Substitutions in a minibinder against ATP synthase subunit delta

The target was ATP synthase subunit delta from Cytophagales, possibly a single domain of it.

Target sequence: MSEFRVSTRYAKSLIELANEKGILEEVLADMKQLASVAAANRDFALSLKSPIINFDKKLKVLTALFEKSANAMTMAFYGIVAKKNRADLLVDIAREFQVQYNLYKGIQVADLTTTFPITEELRSKFVNVVKEISGLDKIELVEKINAELIGGFVLKVNDRQLDESLSSKLKALRLEFSHNHYESKI

Starting binder: DDEDESEEDMNKKINRVLKDVLKGGGDDDDDDYFFFFSNYKDFFKDNGGDDDFKEFFKLFSLALDYFEDEDPEAFRRIFRRLMRLLDRR

Modelled complex:
């Protein structure tokens, strides 16, 4: 709870400063890169969270990986957070930065899971549905494939999920028949 | 090949950096902190000189204090001043 609030607050501060200085997109790219590296490399993510590794070594890692590509504001922020032994927050801050960036720009993110890749026509239809649900004009549709759905789709927008998958409909039928099966026994 | 270079080469670089830095058995003294600031020191040679570097270091220390106190309003105010010293156009 408190770490989430800390991460949310510092992401907000970083967005506001980056926007004020006209480098919001550069800092966003840096936040995406940090989150991407942490997602792709477990040892990197664990090194930031390790209580055994001294802050100077964590900062050396961050510098070696990102100094050439990252904005000076980003690197200064990493230095501050690492010096306070809070490099464990950096990935969460980077994730919150992206969430708050989307909110600031009026971008609605929607997660669409299907069994097969969708056509461009169907993609446009899902984008329009998300516009209607959210009331926003800018949609980022994140597409995933999961054969275990058997068919249909799952569309998630914020806290709301529309599950029109065949696997879920079959599960509901099994629950109905399971209840009737037990009730018919005398 | 290009997908191999982008993903596998990035992981190899990350793992090499982790190995070199985390296994660094040489003299790993407090000068690592100074090394991090070397780019800022060089920057201030051309932009504002030694007085601006001293102010930068002072503001960095204040930002550390406000980050520890979990005061994001004060942190943002100090961090803005810190970044203004770097933006000397």
């Amino acid at each position: 709870m408190s770490e989430f609030r800390v991460s949310t607050r510092y992401a907000k501060s970083l967005i506001e400063l980056a926007n004020e200085k006209g480098i919001l997109e550069e800092v966003l790219a840096d936040m995406k890169q940090l989150a991407s590296v942490a997602a792709a490399n477990r040892d990197f993510a664990l090194s930031l969270k390790s209580p055994i590794i001294n802050f100077d070594k964590k900062l050396k890692v961050l510098t070696a990986l990102f100094e050439k590509s990252a904005n000076a504001m980003t690197m200064a922020f990493y230095g501050i957070v690492a010096k306070k032994n809070r490099a464990d927050l950096l990935v969460d801050i980077a994730r919150e930065f992206q969430v708050q960036y989307n909110l600031y720009k009026g971008i609605q993110v929607a997660d669409l899971t299907t069994t097969f890749p969708i056509t461009e026509e169907l993609r446009s239809k899902f984008v329009n549905v998300v516009k209607e649900i959210s009331g926003l004009d800018k949609i980022e549709l994140v597409e995933k494939i999961n054969a275990e759905l058997i068919g249909g789709f799952v569309l998630k927008v914020n806290d709301r999920q529309l599950d029109e998958s065949l696997s879920s409909k079959l599960k509901a039928l099994r629950l109905e028949f399971s209840h009737n099966h037990y009730e018919s026994k005398i | 090949d290009d997908e191999d270079e982008s993903e596998e080469d990035m992981n190899k670089k990350i793992n090499r950096v982790l190995k070199d830095v985390l296994k660094g058995g040489g003299d790993d003294d407090d000068d690592d902190y100074f090394f991090f600031f070397s780019n800022y020191k060089d920057f201030f040679k051309d932009n504002g000189g030694d007085d601006d570097f001293k102010e930068f270091f002072k503001l960095f220390s204040l930002a550390l204090d406000y980050f520890e106190d979990e005061d994001p309003e004060a942190f943002r105010r100090i961090f803005r001043r810190l970044m203004r010293l770097l933006d000397r156009r």

Every structure and outcome here was computed, and none was measured in an experiment.

1. We began with two substitutions in the binder, p.Asp32Ala and p.Pro72Phe. Asp32 had formed a salt bridge with target Lys60 but sat near target Asp56, while Pro72 rested on target Arg9. Predicted affinity rose sharply, and this mutant became the working design. Ala32 lay against Asp56 and Lys60, and Phe72 spread over the target's Met1, Val6, Arg9 and Tyr10. Relieved repulsion, broader aromatic packing or both may have helped.

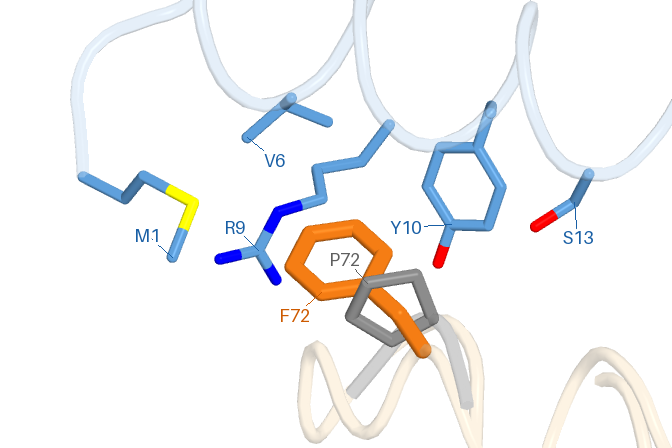
p.Pro72Phe with target Met1, Val6, Arg9, Tyr10 and Ser13; in close-ups, old side chains are gray, new ones orange and target residues blue. Here and below, any dashes link polar atoms that lie close in one sampled model; the description keeps to bonds found in a majority of the models.

2. Next came p.Phe67Tyr and p.Arg80Thr. Phe67 had nestled among target Tyr10, Ile80, Val81, Lys84 and Arg86, and Arg80 had touched target Leu17 while pairing with Glu20. The mutant underperformed badly in silico, with no reliable placement. The added hydroxyl may have suited that partly greasy pocket poorly, or threonine's short, uncharged side chain may have cost the salt bridge.

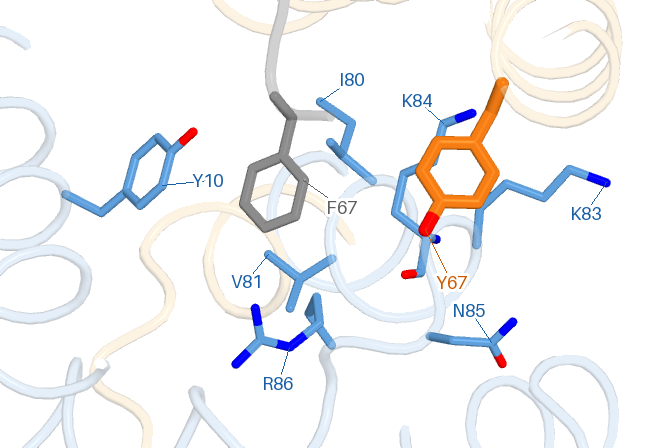
p.Phe67Tyr, overlaid on the earlier pose, with target Tyr10, Ile80, Val81 and Lys83 through Arg86.

3. This mutant combined p.Val21Ile, where valine met target Lys57, Lys60 and Val61, with p.Arg80Trp, at the arginine facing target Leu17 and Glu20. Predicted affinity fell steeply, and the binding arrangement became uncertain. Tryptophan could not supply arginine's charge, but crowding by isoleucine was another possible cause.

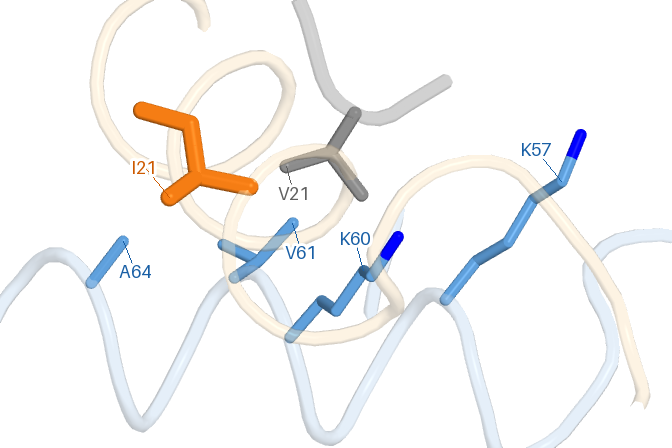
p.Val21Ile, overlaid on the earlier pose, with target Lys57, Lys60, Val61 and Ala64.

4. Here p.Val21Ile was paired with p.Val17Glu. Both valines had touched target Val61, with Val17 also covering Ala64 and Leu65. In silico, the mutant fell far short of the working design, and no trustworthy complex emerged. Burying a charge against that nonpolar patch was probably costly, though isoleucine remained a suspect.

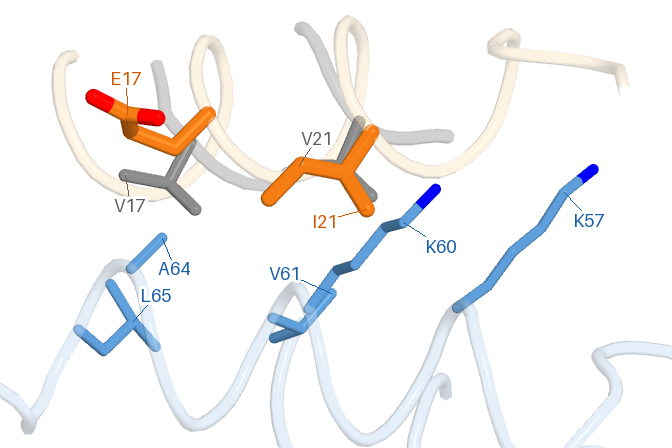
p.Val21Ile and p.Val17Glu with target Lys57, Lys60, Val61, Ala64 and Leu65.

5. Then came p.Lys13Arg and p.Arg76Glu. Lys13 had no stable partner, whereas Arg76 lay on target Ser13 and Leu17 and paired with Glu16. The mutant outperformed the working design in silico and replaced it. Arg13 grazed target Leu65, which binder Ile14 released, and Glu76 hydrogen-bonded to Ser13. That bond may have helped, but Glu76 also faced the like charge of Glu16, so the contacts left the gain largely unexplained.

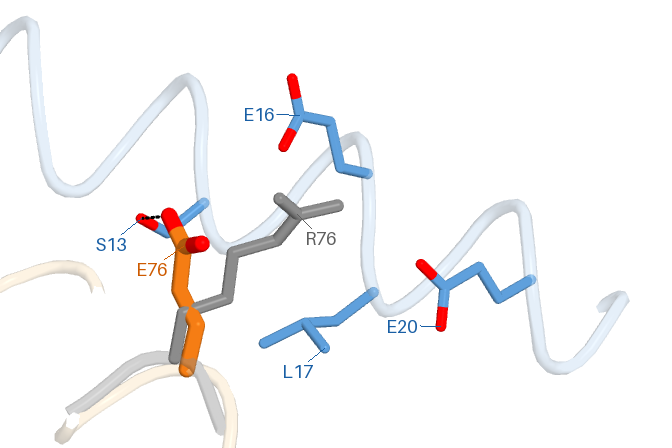
p.Arg76Glu with target Ser13, Glu16, Leu17 and Glu20.

6. The substitutions p.Asn11Ser and p.Tyr40Met changed two polar residues. Asn11 had hydrogen-bonded to target Asn41 and the Ala40 backbone; Tyr40 had bonded to the backbone of target Ala72 and Ala76, also resting on the latter. Predicted affinity fell. Neither replacement held a lasting contact, probably because serine was too short and methionine lacked a hydroxyl.

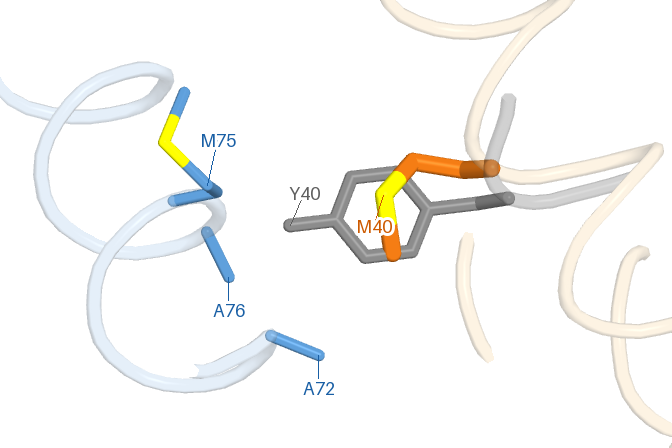
p.Tyr40Met with target Ala72, Met75 and Ala76.

7. With p.Asp31His and p.Tyr40Leu, we changed a loop aspartate near target Asp56 and the same backbone-binding tyrosine. This mutant underperformed in silico. Neither new residue engaged the target, and binder Phe60 lost target Ala76. Removing a likely repulsion was not enough, and the two Tyr40 mutants together suggested that its hydrogen bonds mattered.

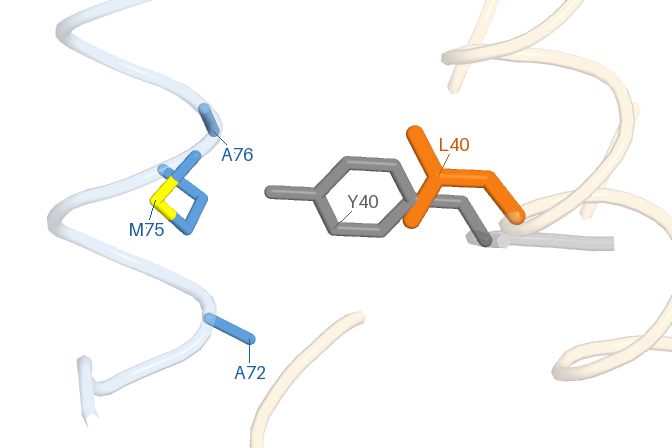
p.Tyr40Leu with target Ala72, Met75 and Ala76.

8. Next were p.Phe36Val and p.Glu70Phe. Phe36 had covered target Leu59, Met75 and Gly79, while Glu70 only brushed target Met1, Val6 and Tyr10. Predicted affinity dropped. Phe70 settled on Val6 and Tyr10, but Val36 made no lasting contact, and binder Ala32 and Asn39 lost their partners. Although binder Phe35 picked up Leu59 and Gly79, it apparently could not replace the missing ring.

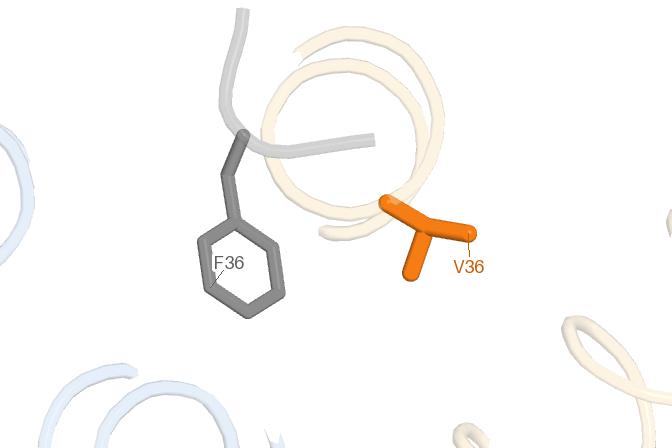
p.Phe36Val, with the old binder overlaid on the new pose and no target residue near enough to draw.

9. The pair p.Phe60Leu and p.Glu70Asp shortened a ring lying on target Ala76, Gly79 and Ile80, and that same lightly engaged glutamate. The mutant underperformed by a wide margin in silico and could not be placed with confidence. Losing a flat ring over small target residues seemed the likelier cause, though neither substitution was tested alone.

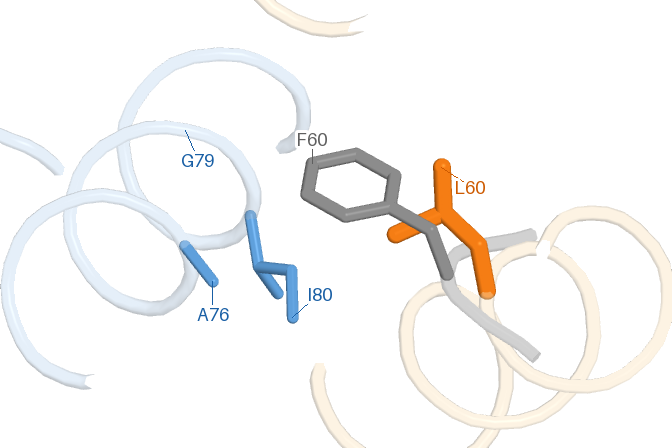
p.Phe60Leu with target Ala76, Gly79 and Ile80.

10. In the first helix, p.Glu7Gly and p.Gly25Asp replaced residues that skimmed target Ala40 and Lys57, respectively. Predicted affinity was essentially unchanged, and the working design stayed. Neither new residue found a regular partner, suggesting that these peripheral positions contributed little.

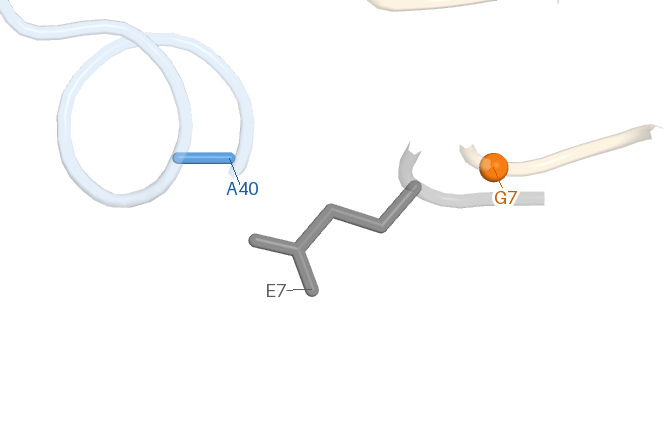
p.Glu7Gly with target Ala40.

11. We then had p.Arg13Ile and p.Leu86Ile. Arg13 had grazed target Leu65, and Leu86 had rested on target Ala72. The result was a fall in predicted affinity. Ile86 kept Ala72, Ile13 made no consistent contact, and binder Phe60 lost target Ala76. Arginine's reach may have mattered, but these small changes offered no clear explanation.

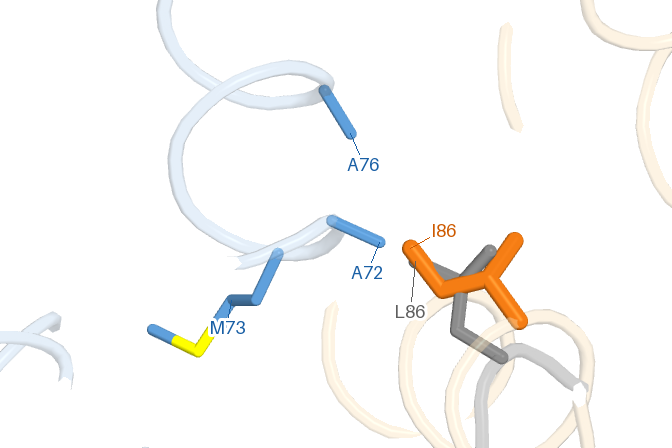
p.Leu86Ile with target Ala72, Met73 and Ala76.

12. Both p.Ile14Val and p.Phe79Leu made hydrophobic residues smaller. Ile14 had touched target Val37 and Asn41; Phe79 had spanned target Leu17, Met73, Ala76, Phe77 and Ile80. The mutant outperformed in silico and became the working design. Leu79 retained only Leu17 and Met73, but Val14 added target Phe44 and Leu65. Binder Met10 also reached Val37, and Arg13 hydrogen-bonded to the backbone of target Ala64 and Leu65. Less bulk, at either position, may have let the first helix seat more closely.

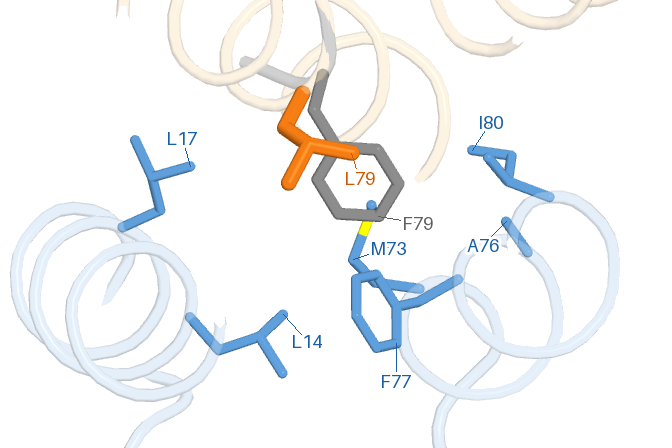
p.Phe79Leu with target Leu14, Leu17, Met73, Ala76, Phe77 and Ile80.

13. Next, p.Asp29Glu lengthened a loop residue paired with target Lys60, and p.Phe67Leu replaced the ring in the target pocket between Tyr10 and Ile80. Predicted affinity plunged, leaving no dependable model of the complex. Since glutamate preserved the charge, an underfilled pocket was the more plausible explanation.

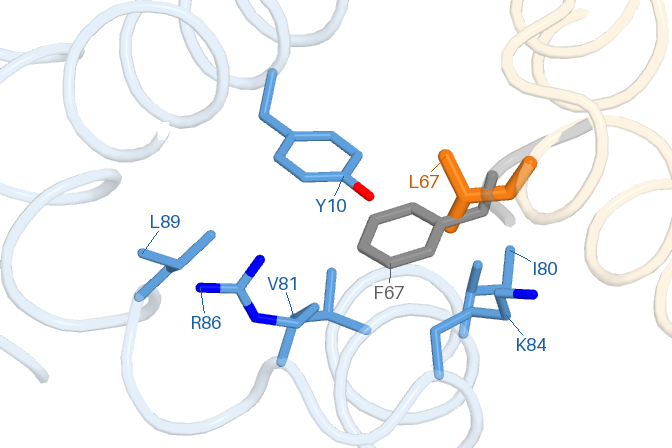
p.Phe67Leu with target Tyr10, Ile80, Val81, Lys84, Arg86 and Leu89.

14. Two charges were reversed by p.Glu76Lys and p.Arg84Asp. By now Glu76 paired with target Arg9, besides bonding to Ser13 and lying near Glu16; Arg84 just reached target Lys21. In silico, the mutant underperformed. Lys76 formed a salt bridge with Glu16, as did Asp84 with Lys21, yet the Arg9 pairing and Ser13 hydrogen bond vanished, and binder Tyr40 loosened. The new bridges apparently did not repay those losses.

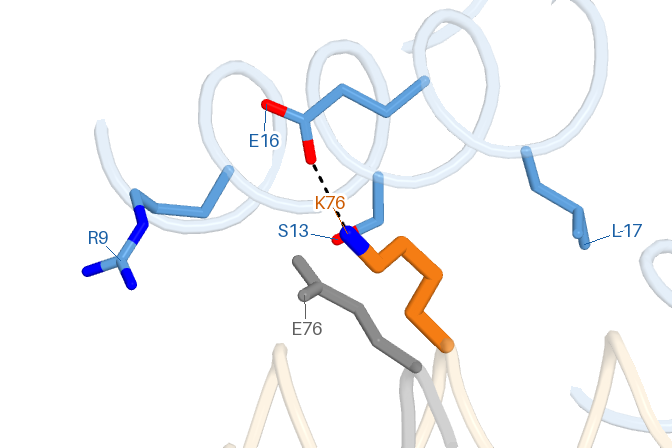
p.Glu76Lys with target Arg9, Ser13, Glu16 and Leu17.

15. This time p.Val21Ile accompanied p.Phe36His. Val21 had sat against target Lys57, Lys60 and Val61, and Phe36 against target Leu59, Met75 and Gly79. Predicted affinity fell heavily, with no convincing placement. Histidine may have been too polar for that patch. However, every mutant carrying Ile21 had fared this way, hinting at a tight fit around valine.

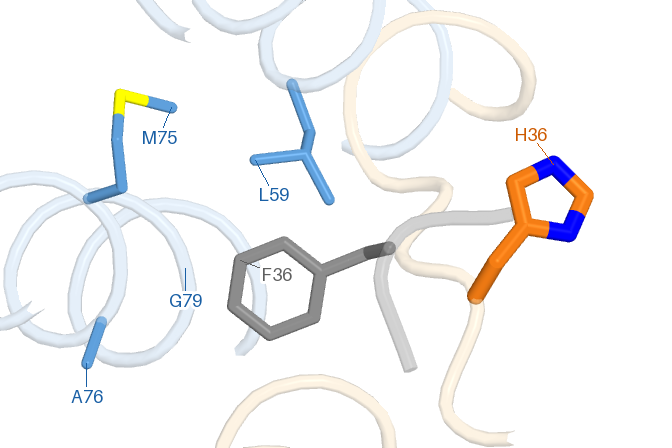
p.Phe36His, overlaid on the earlier pose, with target Leu59, Met75, Ala76 and Gly79.

16. Here p.Asn39Pro, at a hydrogen-bond partner of target Glu67, joined p.Phe67Leu in the pocket by target Tyr10 and Ile80. The mutant underperformed greatly in silico. Pro39 held no contact, Leu67 left the pocket for target Arg9, and binder Phe75 shifted from Tyr10 to Ser13. Proline may have distorted the second helix, but the displacement again suggested that the pocket needed phenylalanine.

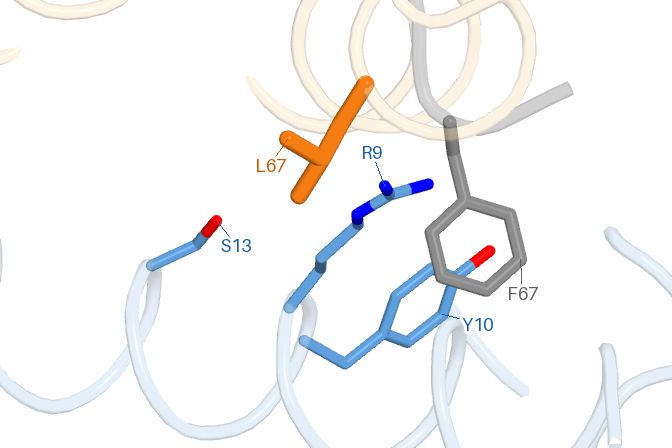
p.Phe67Leu, with the old binder overlaid on the new pose, beside target Arg9, Tyr10 and Ser13.

The best design overall was mutant 12, carrying p.Lys13Arg, p.Ile14Val, p.Asp32Ala, p.Pro72Phe, p.Arg76Glu and p.Phe79Leu. It far outperformed the starting binder in silico, with a confidently modelled interface.

Final binder: DDEDESEEDMNKRVNRVLKDVLKGGGDDDDDAYFFFFSNYKDFFKDNGGDDDFKEFFKLFSLALDYFEDEDFEAFERILRRLMRLLDRR

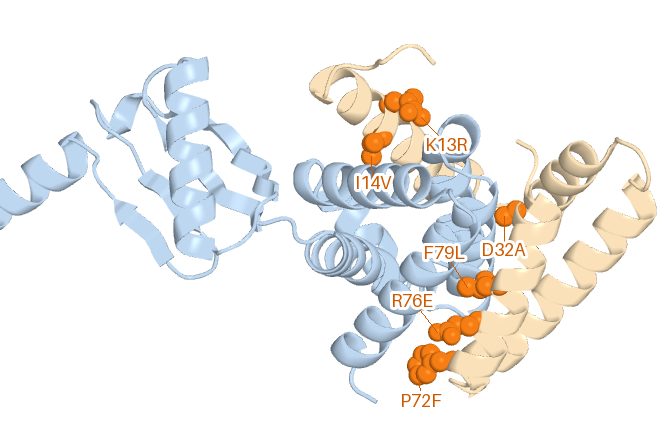
The final complex, with the target pale blue, the binder pale orange and side chains differing from the start as orange spheres.

So what did this target want? With the caution that substitutions always came in pairs, the predictions favored binder phenylalanines on its nonpolar surfaces: Phe36 and Phe60 around target Gly79, Phe67 in the pocket between Tyr10 and Ile80, and Phe72, alongside the untested Phe75, at Tyr10. They favored compact aliphatic residues elsewhere, with binder Val14, Val17 and Val21 along the target surface running from Val37 to Val61 and Leu65, Leu79 on Leu17 and Met73, and neutral Ala32 beside Asp56.

Among the binder's polar residues, the predictions favored Asn11 at target Asn41, Arg13 and Tyr40 reaching the target backbone, Glu76 by Arg9 and Ser13, and Arg80 opposite Glu20. They argued against shrinking or adding polarity to the rings at binder positions 36, 60 and 67, charging position 17, enlarging position 21, placing proline at 39, and giving up Tyr40 or Arg80. Extra salt bridges alone did not guarantee higher predicted affinity.